# Nanobody substitutions against an ArsR-family regulator

The target is an ArsR-family transcriptional regulator from Pelagibacterium.

Target sequence: MDDDSLFRALADPTRRAIFERLASGPSNASGLREGFGISQPAMSQHLGVLVGAGLVRQEREGRFVNYEVDPAGIGRIGNWLRRYQVYWPSRMADLDEVLREMDQ

Starting nanobody, numbered sequentially along the chain: QVQLQESGGGLVQPGGSLRLSCAASGSFTSSMIMGWYRQAPGKQRELVAAIASSGSAGYADSVKGRFTISRDNAKNTVYLQMNSLKPEDTAVYYCTAFNLRVLLEYWGQGTQVTVSS

Folding the sequences together gives this model.
């Protein structure tokens, strides 16, 4: 699994939102698609990218595939961020300021 | 603005057990992934375990079957039950929370775990 796959997985705001939704509980693709209002091929592509990056795992239950977050994938994200020296607020006191700046 | 406070570290003999706790406060949200990293002297920091609010958990291979992570969403607290401890588990253990929406990691100050006879 290469560094480019992690970047691609996290670059899309919709994919980050899908990951956050799965952090609250597992779901199949059909359930996720309704909540995001996107086509079946688009959702399948997003889930494929997340699975390929090791951030989401899938389990087959009969005819259905359920997806859930793999929280161990957080370690790979953290290592990737630190290696590329991407500017991100590391101080907790600055979080609200960063969020305000991003909304501009 | 997220504060993470670890507790439960200490000195234990090989084969023993410890339970670490970490309480989150401040602007913490339940959608954040909580977890534990550790760092031994002269080594790189490594992920030990992480858990989502759903209860979905992941572990490093080196601790699978010996460590169990759990989470109490009502108390914003994560726990790490460490059984069958080995000298190579000796490290400072850091509690973490990760906000995926903005890609921010929050860290506690760490708690020392020492496994020695």
């Amino acid at each position: 699994m290469d560094d480019d796959s992690l970047f691609r997985a996290l670059a899309d705001p919709t994919r980050r939102a899908i990951f956050e939704r799965l952090a609250s509980g597992p779901s199949n693709a059909s359930g996720l698609r309704e909540g995001f209002g996107i086509s079946q091929p688009a959702m399948s592509q997003h889930l494929g990218v997340l699975v390929g990056a090791g951030l989401v795992r899938q389990e087959r239950e009969g005819r259905f595939v359920n997806y859930e977050v793999d929280p161990a994938g957080i370690g790979r994200i953290g290592n990737w961020l630190r290696r590329y020296q991407v500017y991100w607020p590391s101080r907790m006191a600055d979080l609200d300021e960063v969020l305000r700046e991003m909304d501009q | 603005q997220v504060q993470l406070q670890e507790s439960g570290g200490g000195l234990v003999q090989p084969g023993g057990s410890l339970r670490l706790s970490c309480a989150a406060s401040g602007s913490f949200t339940s959608s954040m992934i909580m977890g534990w990293y550790r760092q031994a002297p002269g080594k790189q920091r490594e992920l030990v375990a992480a858990i989502a609010s759903s209860g979905s958990a992941g572990y490093a291979d080196s601790v699978k079957g010996r460590f169990t992570i759990s989470r109490d969403n009502a108390k914003n607290t994560v726990y790490l039950q460490m059984n069958s401890l080995k000298p190579e588990d000796t490290a400072v253990y850091y509690c973490t929370a990760f906000n995926l929406r903005v890609l921010l990691e929050y860290w506690g100050q760490g708690t020392q775990v020492t496994v020695s006879s």

All structures and binding outcomes described here are computed predictions, not measurements.

## Trial 1: F98->M/E105->L

The CDR3 pair F98->M/E105->L is predicted to be advantageous over the starting design. F98 lies against target I74 and I77; methionine keeps I77 and reaches target G78 and L81. Position 105 trades a salt bridge with target R82 for packing against L81 and R82, plus a backbone hydrogen bond to target Q85. Binder Y37 gains hydrogen bonds to target G78 and N79, while contacts with target E68, P71 and A72 are lost. This helix seems to suit aliphatic side chains, though neither substitution is tested alone. Both enter the baseline.

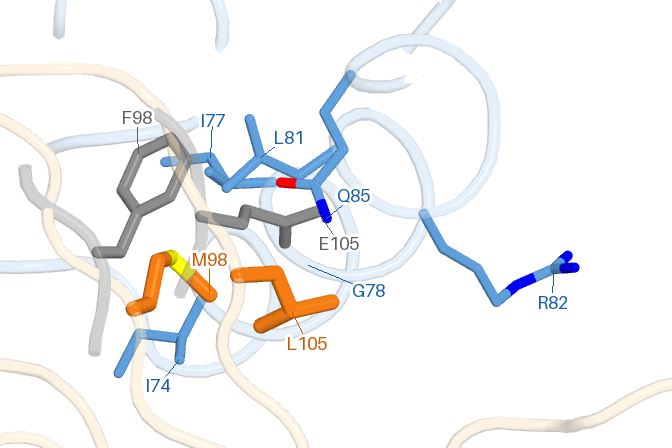
F98->M/E105->L near target I77, L81 and R82, with old side chains gray, new ones orange and target residues blue. Here and below, any dashes link polar atoms that lie close in one sampled model; the discussion ignores those that don't recur across predictions.

## Trial 2: A52->V/S53->Q

In CDR2, A52->V/S53->Q ranks better than the baseline. Valine retains alanine's contact with target A23 and extends to I74, while binder I33 shifts from target I74 to I77. Q53 rests against target S24, giving up the serine's hydrogen bonds to A23 and S24. Added nonpolar contact may outweigh those bonds. Both substitutions carry forward.

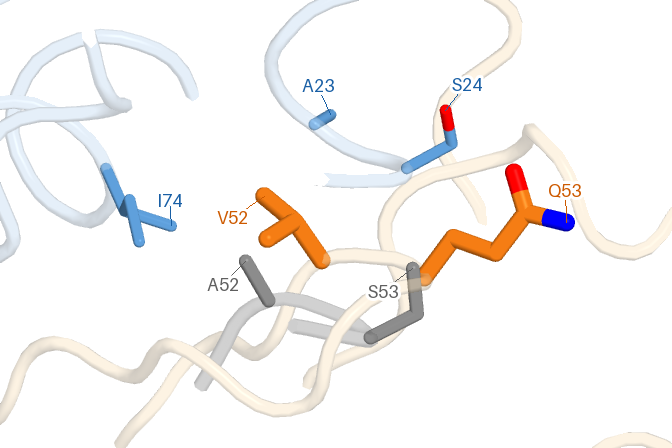
A52->V/S53->Q beside target A23, S24 and I74.

## Trial 3: A50->K/R101->Y

The predicted effect of A50->K/R101->Y is strongly negative, and the baseline stands. The complex cannot be modelled reliably, so the new contacts are unknown. Tyrosine cannot reproduce R101's salt bridge with target E20, and lysine puts a long, charged side chain where alanine grazes the nonpolar target I74. Either could be responsible.

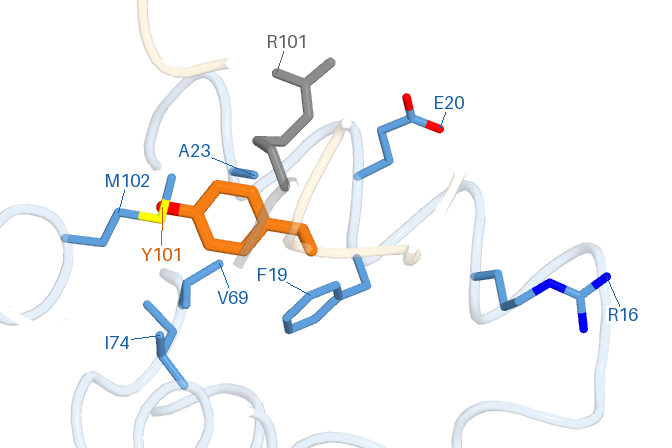
R101->Y with target R16, F19 and E20.

## Trial 4: I33->Y/A50->V

I33->Y/A50->V comes out far behind in the prediction and is dropped. In CDR1, Y33 exchanges isoleucine's contact with target I77 for F19, A23 and I74, and hydrogen-bonds to the F19 backbone. V50 meets target I74 more fully than alanine does, while binder L100 loses its packing against target R16. With so much contact gained, the size of the setback has no clear explanation.

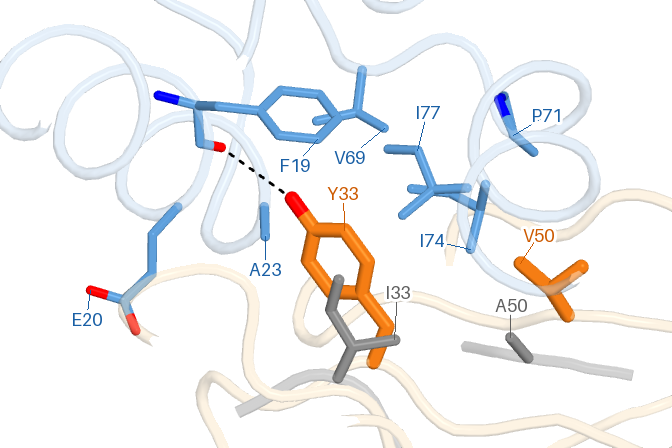
I33->Y/A50->V among target F19, A23, I74 and I77.

## Trial 5: L100->F/V102->T

With L100->F/V102->T, the design ranks far worse, so neither substitution is kept. Phenylalanine preserves leucine's packing against target R16, F19 and I77 and adds L10, but the backbone hydrogen bond to R16 disappears. T102 brushes target L95, where valine has no stable partner. The ring may displace the loop backbone, though the threonine could also contribute.

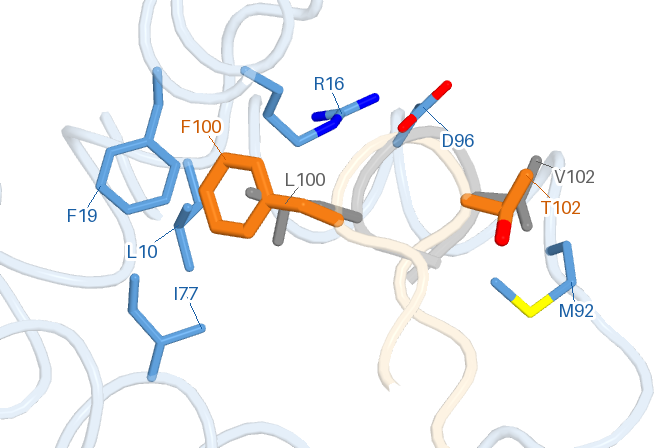
L100->F/V102->T with target L10, R16, F19, I77 and M92.

## Trial 6: S54->D/L103->G

S54->D/L103->G is predicted to be severely damaging and is discarded. D54 keeps the backbone-to-backbone hydrogen bond with target A23 but loses the bond donated by the serine hydroxyl. L103 lies against target R16 and L81, whereas glycine only skims L81 and Q85. Removing this side chain probably leaves a gap and loosens CDR3, although its effect cannot be separated from the aspartate's.

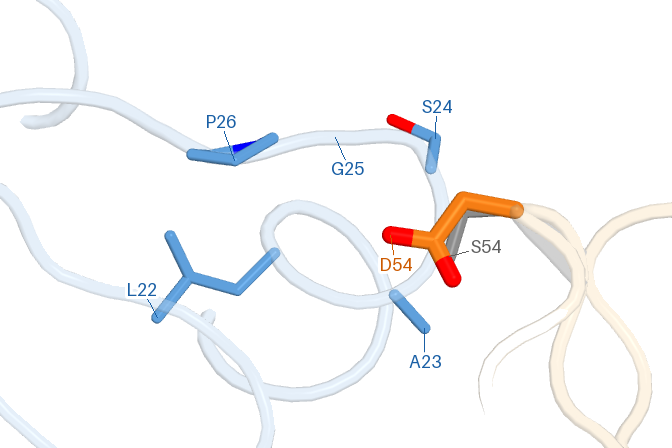
S54->D beside target A23, S24 and G25.

## Trial 7: I51->N/A57->T

For I51->N/A57->T, the predicted effect is strongly negative, leaving the baseline unchanged. The old residues make only glancing contact around target P71 and I74, and the new ones have no stable partner. Elsewhere, binder Y37 loses its hydrogen bonds to the backbone of target G78 and N79, and binder I33 moves from target I77 to A23. Position 51 usually faces a nanobody's core, so a polar residue there may disturb the interface indirectly.

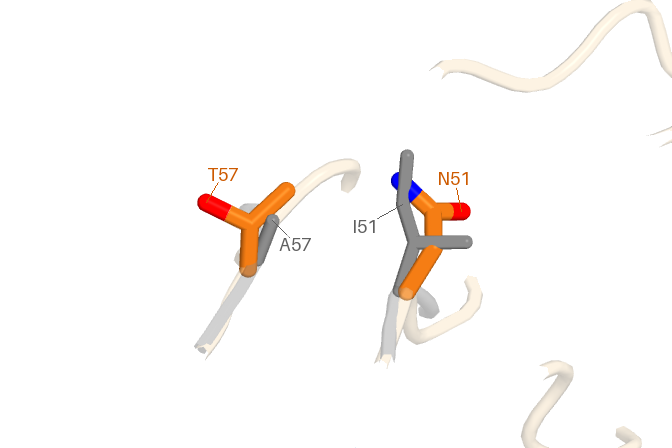
I51->N/A57->T with the old binder laid onto the new pose and no target residue close enough to draw.

## Trial 8: R101->S/L105->R

R101->S/L105->R ranks far worse and is set aside. No dependable binding arrangement emerges, so only the old contacts offer clues. Serine forfeits R101's salt bridge with target E20, and arginine at 105 brings a positive charge to where leucine lies against target R82. Both plausibly spoil the charge match.

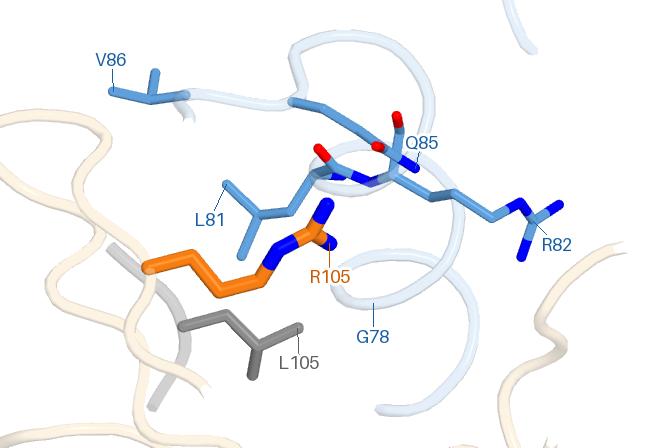
L105->R near target L81, R82 and Q85.

## Trial 9: G58->F/L104->M

G58->F/L104->M comes out ahead in the prediction and becomes the baseline. Glycine hardly reaches target P71 and I74, whereas phenylalanine covers both, along with G75. Position 104 goes from a faint touch on target Q85 to no lasting contact. Binder Y37 loses a hydrogen bond to the target N79 backbone, and binder L100 its packing against target R16. Burial of a nonpolar patch under the ring is the likeliest benefit, though the pair is tested together.

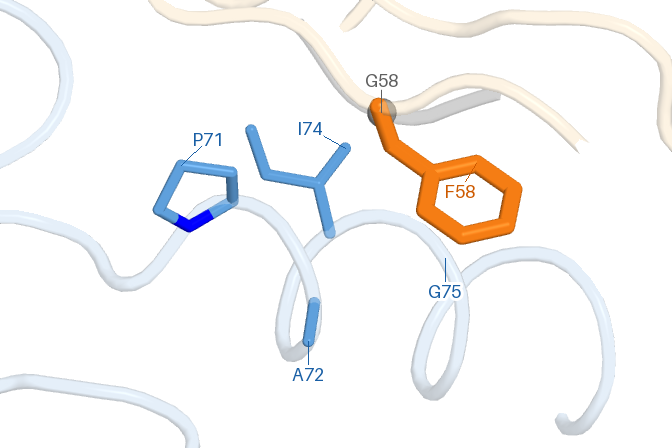
G58->F beside target P71, I74 and G75.

## Trial 10: V52->A/F58->G

The double reversion V52->A/F58->G ranks worse, so V52 and F58 stay. Alanine holds target A23 but no longer reaches I74, and glycine reduces the ring's packing to a light touch on target P71. Binder I33 picks up target I74 and binder Y37 gains hydrogen bonds to target N79, apparently without compensating. This supports the value of covering the I74 patch from CDR2.

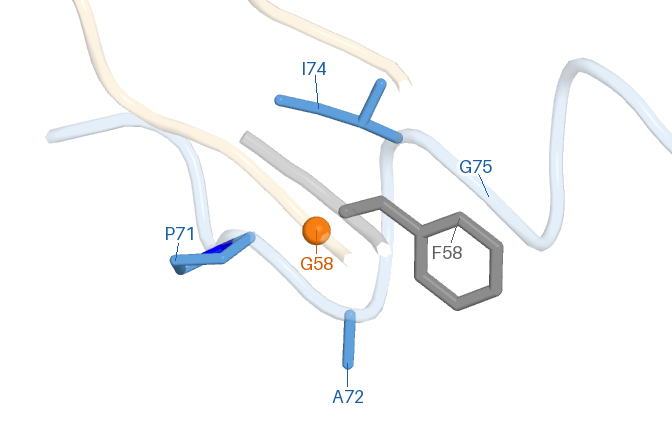
F58->G with target P71, I74 and G75.

## Trial 11: V52->S/L105->D

V52->S/L105->D is predicted to be highly damaging and is not kept. Serine adds a hydrogen bond to the target A23 backbone but loses valine's contact with I74. D105 still meets target L81 but lacks leucine's packing against R82 and backbone bond to Q85. It forms no salt bridge with target R82, despite the opposite charges. Both sites appear to prefer nonpolar bulk.

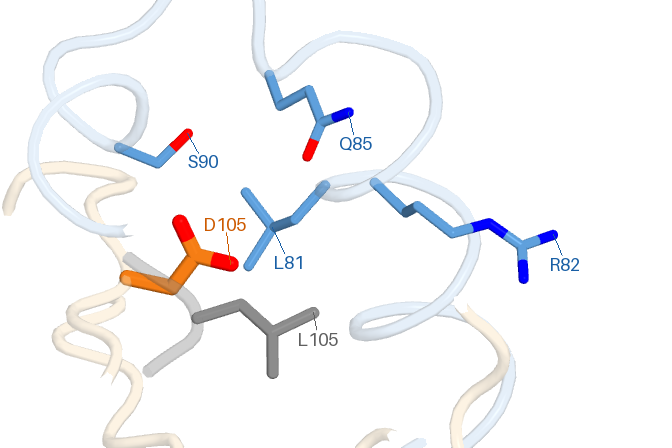
L105->D near target L81, R82 and Q85.

## Trial 12: L100->Y/L103->V

L100->Y/L103->V has a negative predicted effect, and both leucines remain. Y100 keeps target F19 and gains E20, but loses I77 and the backbone hydrogen bond to R16. Binder R101 also loses its backbone bond to that arginine. The shorter V103 retains target W80 and L81 and adds Y84, while giving up R16, W88 and L95. CDR3 seems less well anchored at both positions.

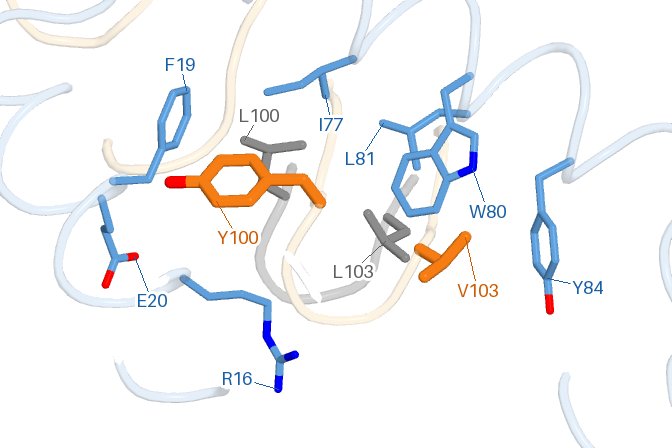
L100->Y/L103->V among target R16, F19, E20, W80 and L81.

## Trial 13: Q53->N/L100->Y

Q53->N/L100->Y comes out behind in the prediction and is dropped. Asparagine replaces glutamine's packing against target S24 with hydrogen bonds to it. Y100 again sits against target F19 and E20, without leucine's links to I77 and R16, and binder L103 also loses target R16. The recurring pattern suggests that tyrosine is a liability here.

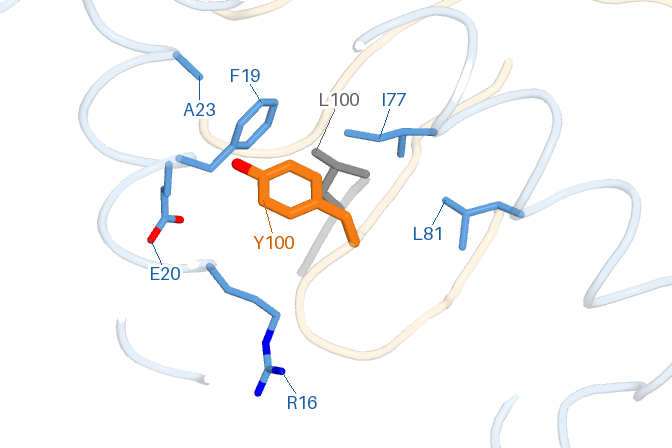
L100->Y with target R16, F19, E20 and I77.

## Trial 14: S54->D/L100->Q

The design carrying S54->D/L100->Q ranks far worse, and the baseline holds. Its placement on the target is too uncertain to assign contacts. Aspartate cannot donate serine's side-chain hydrogen bond to target A23, and glutamine puts a polar amide where leucine meets target F19 and I77. Either mismatch could matter.

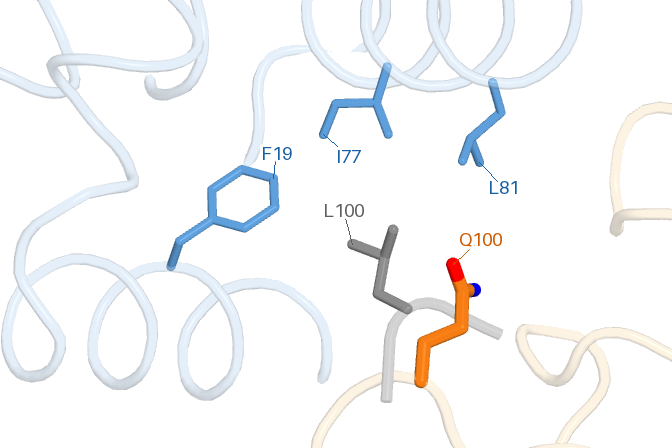
L100->Q near target F19, I77 and L81.

## Trial 15: L100->H/L105->I

L100->H/L105->I is predicted to be damaging and is not adopted. Like tyrosine, H100 contacts target F19 and E20 while losing I77 and the backbone bond to R16. I105 only grazes target Q85, lacking leucine's hydrogen bond to it and its packing against L81 and R82. Because isoleucine is similarly hydrophobic, side-chain shape may matter at 105.

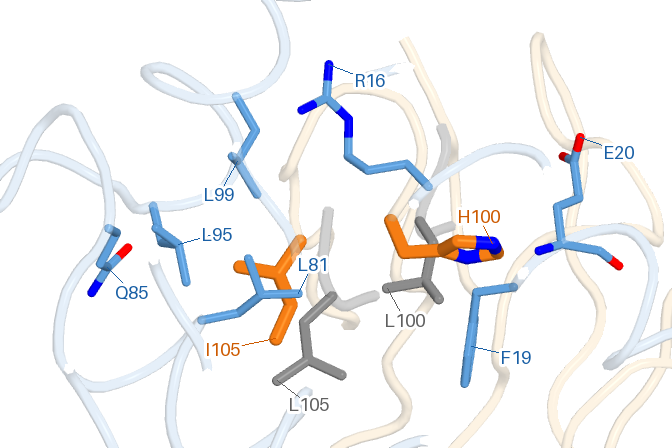
L100->H/L105->I with target R16, F19, E20, L81 and Q85.

## Trial 16: V52->W/M104->N

V52->W/M104->N falls far behind in the prediction and is discarded. Tryptophan keeps valine's contacts with target A23 and I74 and adds F19 and V69. N104 hydrogen-bonds to target Q85, where methionine has no regular partner. These gains do not explain the outcome.

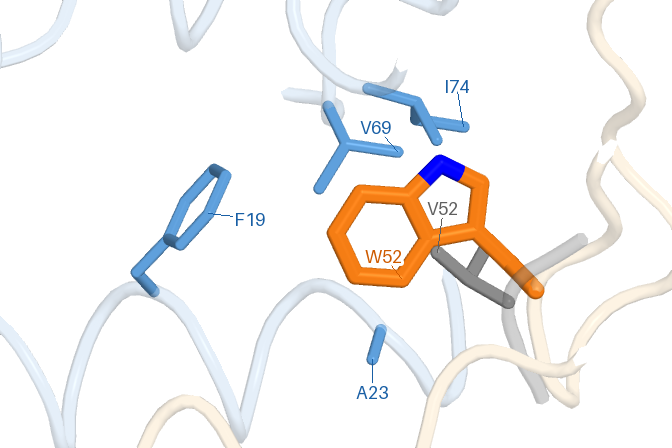
V52->W among target F19, A23, V69 and I74.

## Combined substitutions: A52->V/S53->Q/G58->F/F98->M/L104->M/E105->L

The best design is the baseline established in trial 9. It ranks far better than the starting nanobody, and its interface is predicted with confidence.

Final sequence: QVQLQESGGGLVQPGGSLRLSCAASGSFTSSMIMGWYRQAPGKQRELVAAIVQSGSAFYADSVKGRFTISRDNAKNTVYLQMNSLKPEDTAVYYCTAMNLRVLMLYWGQGTQVTVSS

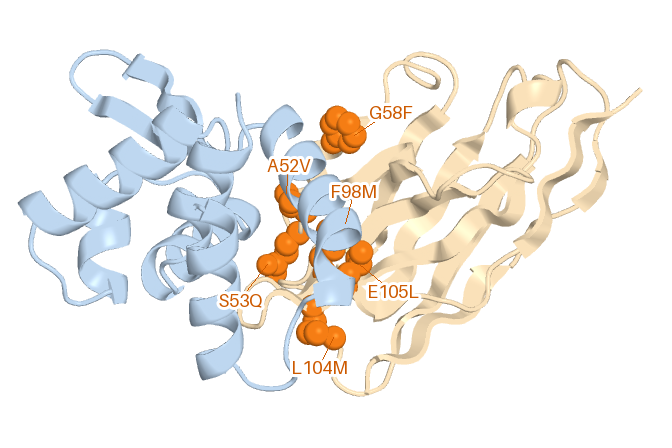
The whole final complex, with the target pale blue, the binder pale orange and side chains that differ from the start as orange spheres.

## What the predictions favor

The predictions favor aliphatic CDR3 side chains against the target's helices. Binder L100 meets target F19 and I77, M98 meets target G78 and L81, L103 spans target R16, W80, L81, W88 and L95, and L105 covers target L81 and R82. Binder R101 supplies a positive charge for target E20, and the backbone at 100 and 101 hydrogen-bonds to target R16.

In CDR2, they favor a compact hydrophobic residue at 52 and an aromatic ring at 58 around target I74, with serine at 54 bonding to the target A23 backbone. The binder's framework residues Y37, L47 and W107 complete the contact along target G75 to R82.

Because the substitutions come in pairs, cautions about single positions are inferences. The predictions disfavor aromatic or polar residues at binder position 100, loss of arginine at 101, smaller side chains at 103, charge or beta-branching at 105, aspartate at 54, and polar or very bulky residues at 52. Extra contacts alone do not reliably improve predicted binding.